The target was a DUF1722 domain-containing protein from Campylobacter pinnipediorum: MIRLYKQHELEKIKIYIKKNRVGIFTKNTKEKCYDFHEKENARYVWFQQYFLMQIFAYKDIFEFLQTKPSFKSLIEFHASYKYLIYSKSHKHYKQLGNIVANRSKKSLCKVLDEYKIIFLDAISLKESIAKTYNIFLHMYGYFKNYITKDEKQKILKLLNMFKQGLVSLKSVLEVLVLYIKKFDIKYLENQKILNPYPKKLEFYLYNKDLY

The starting binder was a nanobody, numbered sequentially along its chain: QVQLQESGGGLVAAGGSLRLSCAASGNIFSIRSFGWYRQAPGKERELVASILAAGFTDYADSVKGRFTISRDNAKNTVYLAMASLKPEDTAVYYCAAPFGLYNVRTYMAPEGMDYWGQGTQVTVSS

All structures and binding outcomes here were predicted by computation, and none was measured.

The first variant combined V104I and Y107N in the binder's CDR3 loop. V104 had packed against target V177, K181 and E189, and Y107 against target V177 and L178. The variant showed a large loss in predicted affinity and could not be placed reliably on the target. Small, polar asparagine probably covered the hydrophobic patch poorly, although the isoleucine may have contributed.

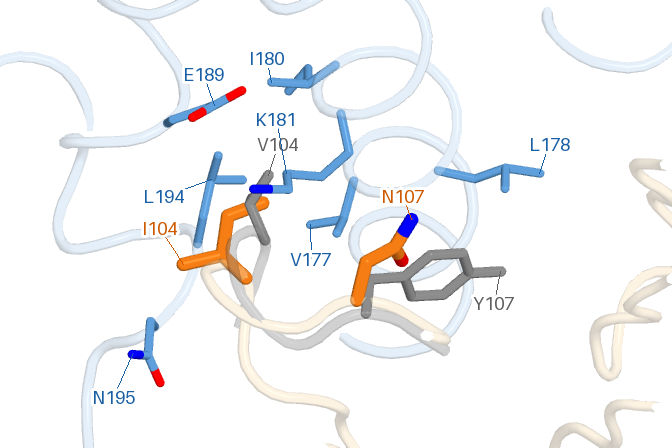
V104I and Y107N near target V177, L178, K181 and E189, with old side chains gray, new ones orange and target residues blue. In every panel, a dashed line is a polar contact in that particular model; only those that persist from model to model count as bonds in the text.

L101S and R105N also lay in CDR3. L101 had packed against target L173 and E174, while R105 formed a salt bridge with target E189. Predicted binding was level with the running best, still the starting design. S101 hydrogen-bonded to target K199 and E202, whereas N105 only grazed target K181. The new polar contacts may have offset those lost.

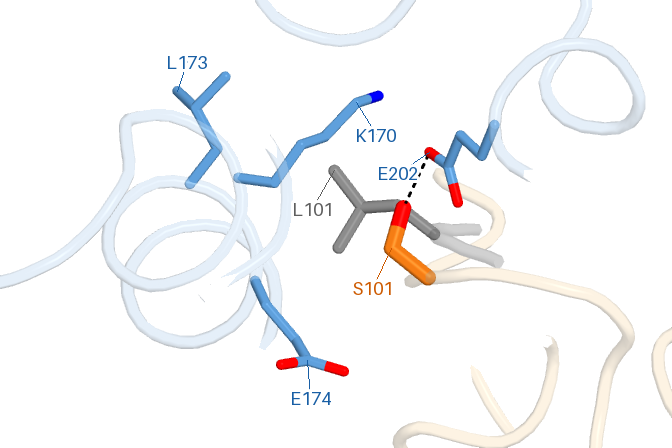
L101S near target K170, L173, E174 and E202.

I28L changed a CDR1 residue with no stable target contact, and L52D a CDR2 residue resting on target E174, V175 and L178. With this pair, predicted binding came out far weaker than for the running best. No dependable binding geometry emerged. Aspartate plausibly removed hydrophobic packing while bringing a negative charge close to target E174.

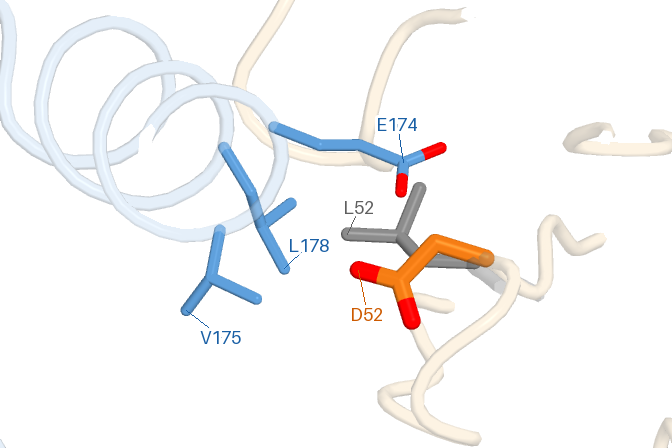
L52D laid onto the earlier design's pose, beside target E174, V175 and L178.

P98V and T106D replaced CDR3 residues that made no lasting contact with the target. The variant showed essentially no change in predicted affinity and was not kept. V98 stayed out of contact and D106 only brushed target K181, suggesting that these positions tolerated change because they were peripheral.

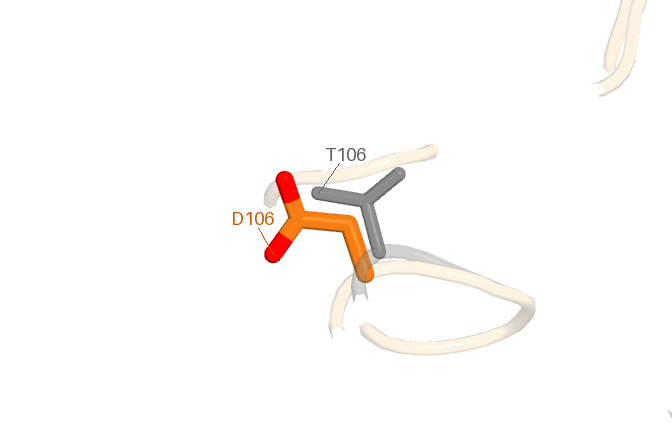
T106D, with no target residue close enough to be drawn.

L52R replaced the leucine on target E174, V175 and L178, and D114E lengthened the CDR3 side chain paired with target K199. Predicted binding fell far below the running best, and the model found no reliable placement. Both charges tried at binder position 52 had now accompanied large losses, suggesting a need for a nonpolar side chain, though neither was tested alone.

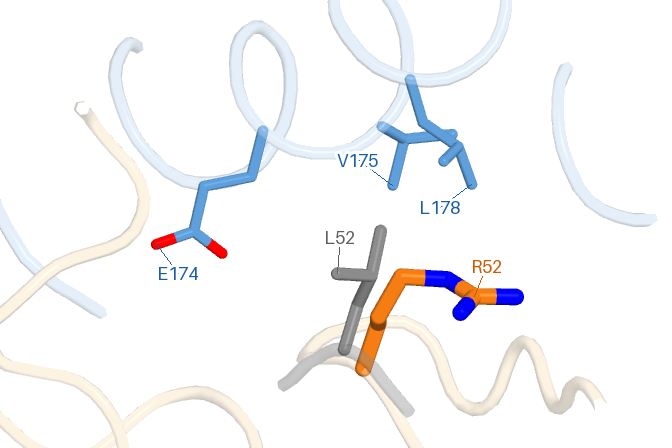
L52R beside target E174, V175 and L178.

I28L was next paired with G55L in CDR2. I28 had no persistent contact, and G55 only skimmed target K154. Binding was computed to be far weaker than for the running best. The variant had no well-defined pose, so contacts could not explain the loss. Leucine may have strained a turn that suited glycine, but I28L, common to two large losses, was also suspect.

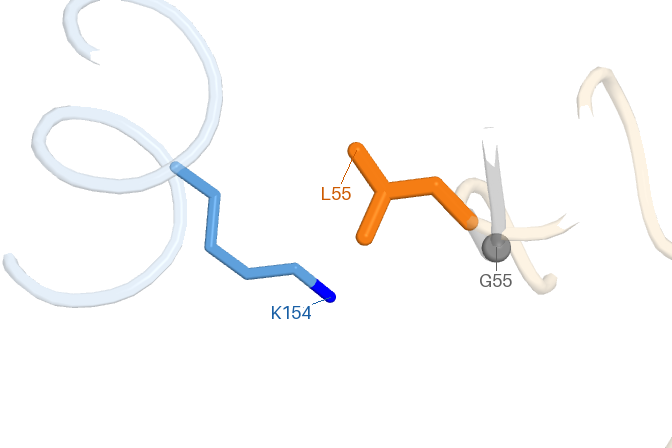
G55L laid onto the earlier design's pose, near target K154.

F29Q and R32Q altered CDR1. F29 had packed against target Y211, and R32 contacted target K170, S171 and L210 and formed a salt bridge with E174. Modelled against the target, the variant showed about the same affinity and was set aside. Q29 disengaged, while Q32 retained target K170 and S171. The lost contacts apparently contributed little in this design.

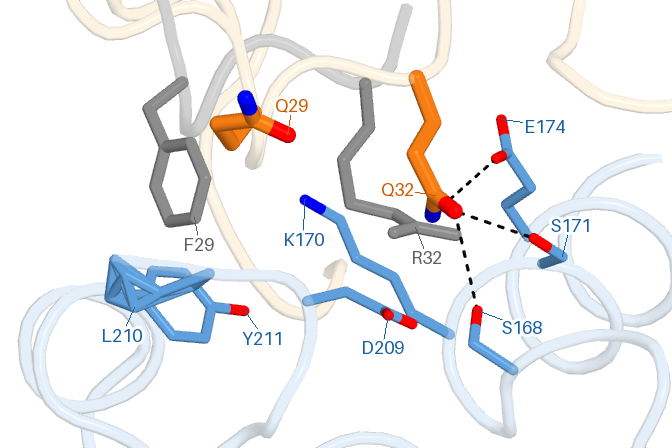
R32Q and F29Q near target K170, S171, E174, L210 and Y211.

F29L and Y107L removed the aromatic rings lying on target Y211 and on target V177 and L178, respectively. Predicted binding dropped sharply relative to the running best. L29 kept only a backbone hydrogen bond, L107 still reached the same patch, and binder R105 lost its salt bridge. Since position 29 had tolerated glutamine, losing the broad ring at 107 was the likelier cause.

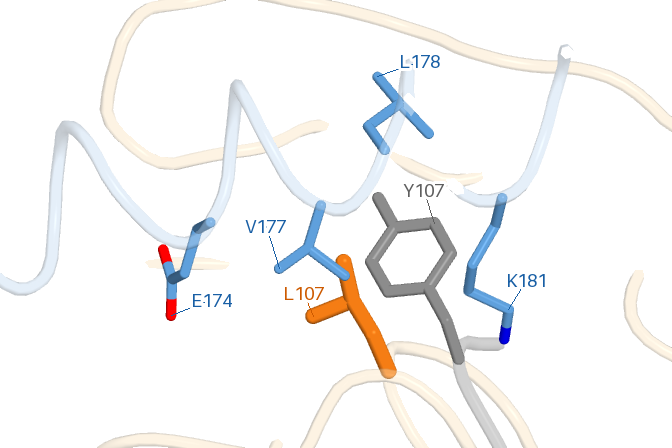
Y107L near target E174, V177, L178 and K181.

Y107W enlarged the ring on target V177 and L178, while A109T changed a CDR3 residue without a regular partner. With these substitutions, predicted binding came out stronger, and the variant became the running best. W107 kept the tyrosine's contacts, packed against target E174 and hydrogen-bonded to its backbone. T109 scarcely reached target K181. The indole's wider face and NH donor offered the likeliest explanation, although the substitutions were not separated.

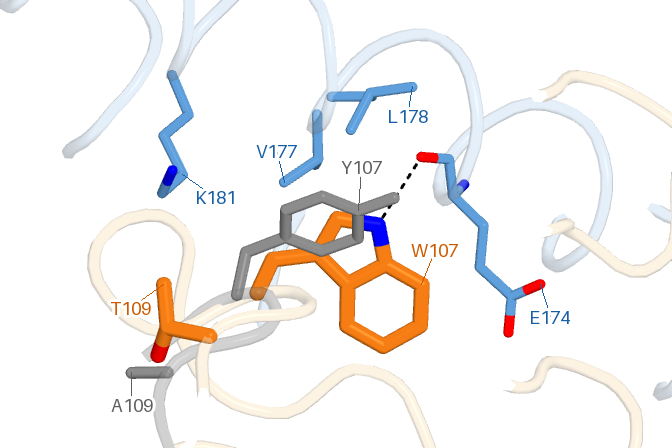
Y107W and A109T near target E174, V177, L178 and K181.

On this new background, V104L lengthened the residue against target V177, I180, K181 and E189, and W107Y restored tyrosine where tryptophan covered target E174, V177 and L178. The variant showed a loss in predicted affinity. The binder shifted, with L104 exchanging target I180 for L194 and Y107 packing only on target V177. Either the smaller ring or a poorer fit at 104 could have been responsible.

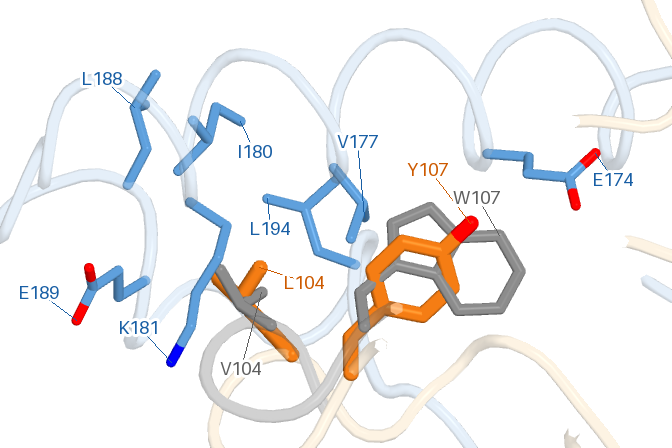
V104L and W107Y near target E174, V177, I180, K181, E189 and L194.

L101Y and V104W introduced large aromatics into CDR3. In the running best, L101 only grazed target K170, K199 and E202, while V104 sat against target V177, I180, K181 and E189. Predicted binding was down steeply. Yet Y101 packed against target K170, E174, V177 and L194, and W104 kept the valine's partners except I180. The contacts alone did not explain this, but every variant with a larger residue at 104 had fared worse, suggesting limited room.

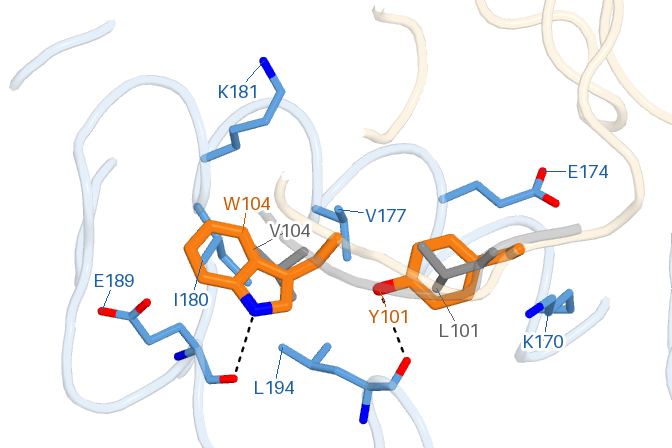
L101Y and V104W near target K170, E174, V177, I180, E189 and L194.

G55S and Y102A changed residues in marginal contact with target K154 and N195, respectively. With this pair, modelled binding was far weaker than for the running best. Neither new residue held a target contact, and packing was lost elsewhere, including that of binder F99 on target K200. The cause was unclear, though the tyrosine may have supported the shape of CDR3.

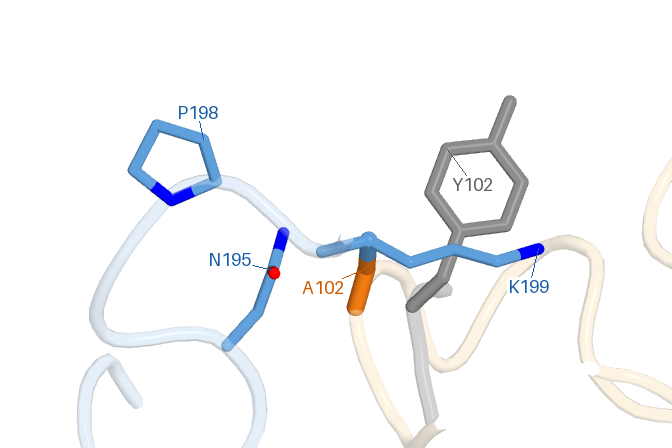
Y102A near target N195, P198 and K199.

G55P replaced the glycine beside target K154, and L101I the leucine lying loosely by target K170, K199 and E202. The variant showed no appreciable change in computed affinity and was not carried forward. The P55 backbone hydrogen-bonded to target K154, and I101 packed against target L173, E174 and V177. Glycine was thus not indispensable at 55, and added contacts did not guarantee a gain.

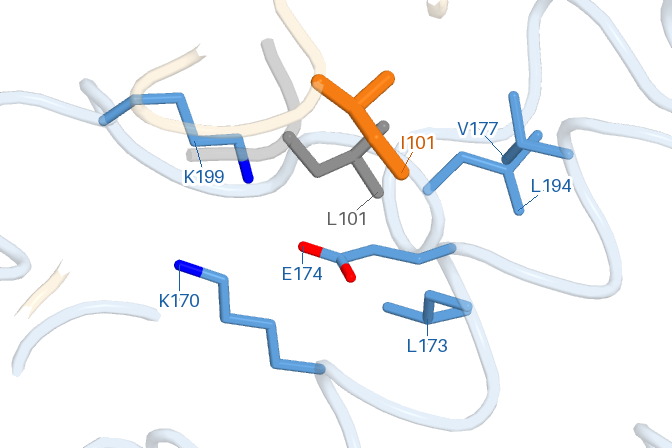
L101I near target K170, L173, E174, V177, L194 and K199.

F29R changed a CDR1 residue that now only brushed target N207 and L210, and A54F enlarged a CDR2 residue touching target L158. Predicted binding rose above the running best, and both substitutions were kept. R29 packed against target W46 and L210 and hydrogen-bonded to N207, Y211 and the backbone of F203 and L205. F54 covered target L158, V167 and S171. Arginine's long reach and hydrogen-bond donors probably suited the backbone carbonyls, while phenylalanine covered surface beyond alanine's reach. Either or both could have produced the gain.

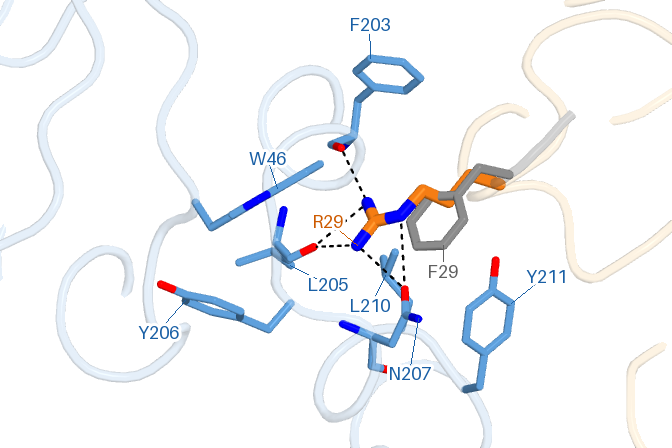
F29R near target W46, F203, L205, N207, L210 and Y211.

F54I replaced the ring on target L158, V167 and S171, and D58L replaced a CDR2 aspartate that touched target L178 and formed a salt bridge with K182. Predicted binding came out far weaker than for the running best. I54 traded target V167 for V175, and L58 kept the packing but not the salt bridge. Both the missing ring and the missing charge may have mattered, although that bridge had lapsed in earlier variants without an overall loss.

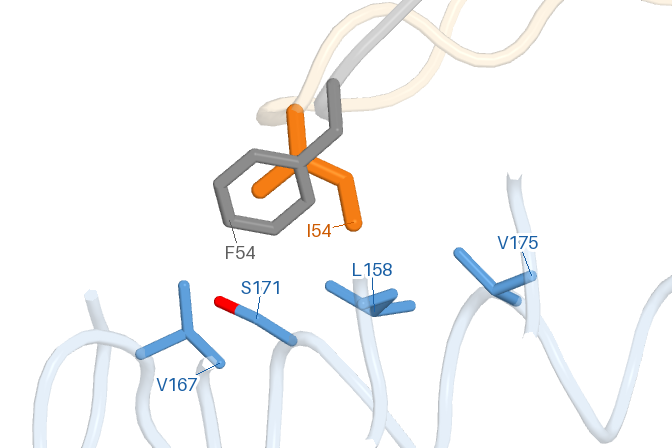
F54I near target L158, V167, S171 and V175.

F99E and L101E put acidic residues into CDR3. F99 had packed against target K199, K200 and F203, and L101 now lay on target V177 and L194. The variant showed a loss in predicted affinity. E99 made no sustained contact, E101 only skimmed target N195 and K199, and binder R32 and D114 lost their salt bridges. Despite the nearby lysines, this surface appeared to favor nonpolar packing over added negative charge.

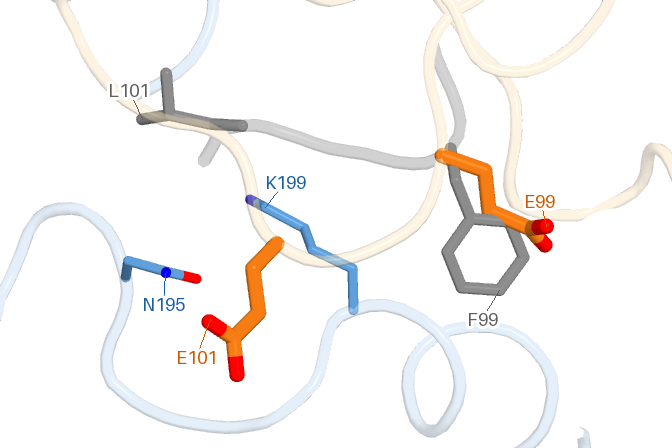
L101E and F99E near target N195 and K199, with the old binder laid onto the new pose.

R29F and W107Y restored two starting residues. R29 had engaged target W46 and the stretch from F203 to Y211, while W107 covered target E174, V177 and L178. Predicted binding was down against the running best. F29 found no stable partner, and Y107 kept target V177 and L178 but lost E174. This supported the joint value of the arginine and tryptophan without separating their contributions.

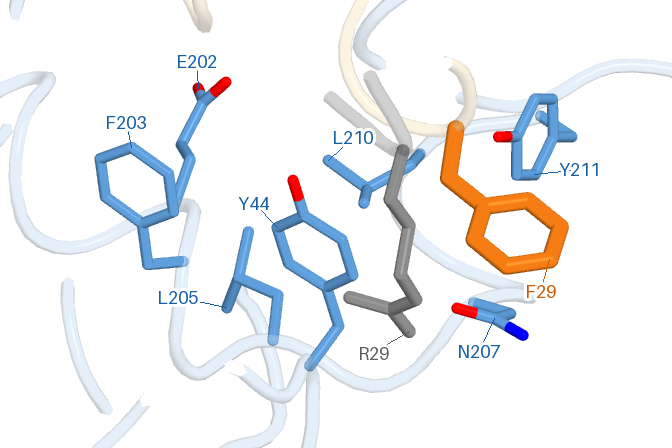
R29F near target F203, L205, N207, L210 and Y211.

The best design overall carried F29R, A54F, Y107W and A109T, and was predicted to bind far better than the start, with a confidently modelled interface: QVQLQESGGGLVAAGGSLRLSCAASGNIRSIRSFGWYRQAPGKERELVASILAFGFTDYADSVKGRFTISRDNAKNTVYLAMASLKPEDTAVYYCAAPFGLYNVRTWMTPEGMDYWGQGTQVTVSS

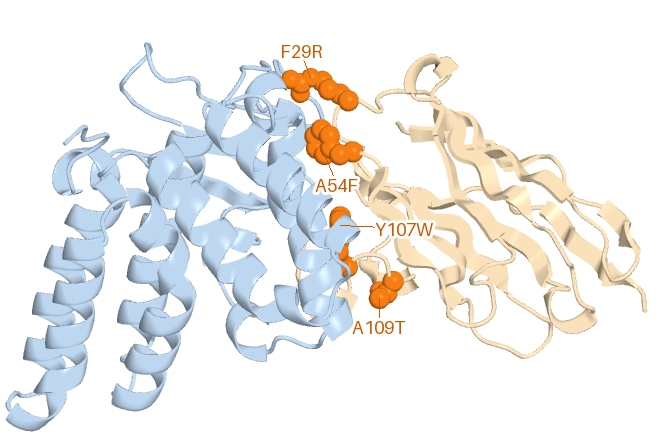
The final complex, with the target pale blue, the binder pale orange and side chains that differ from the start as orange spheres.

The predictions favored hydrophobic cover for the target helix bearing V175, V177 and L178, supplied by binder L52, a compact V104 and a broad W107 that also donated a hydrogen bond. Aromatic binder residues F54 and F56 extended this cover toward target L158, and F99 lay on target K199, K200 and F203. At binder position 29, they favored arginine, which reached the backbone of the target's C-terminal stretch. Binder R32, D58 and D114 added salt bridges, while position 101 accepted serine or isoleucine. The changes to avoid, each inferred from paired substitutions, were charge at binder position 52, extra bulk at 104, acidic residues at 99 and 101, leucine at 28, leucine or serine at 55, and loss of the rings at 54, 102 and 107.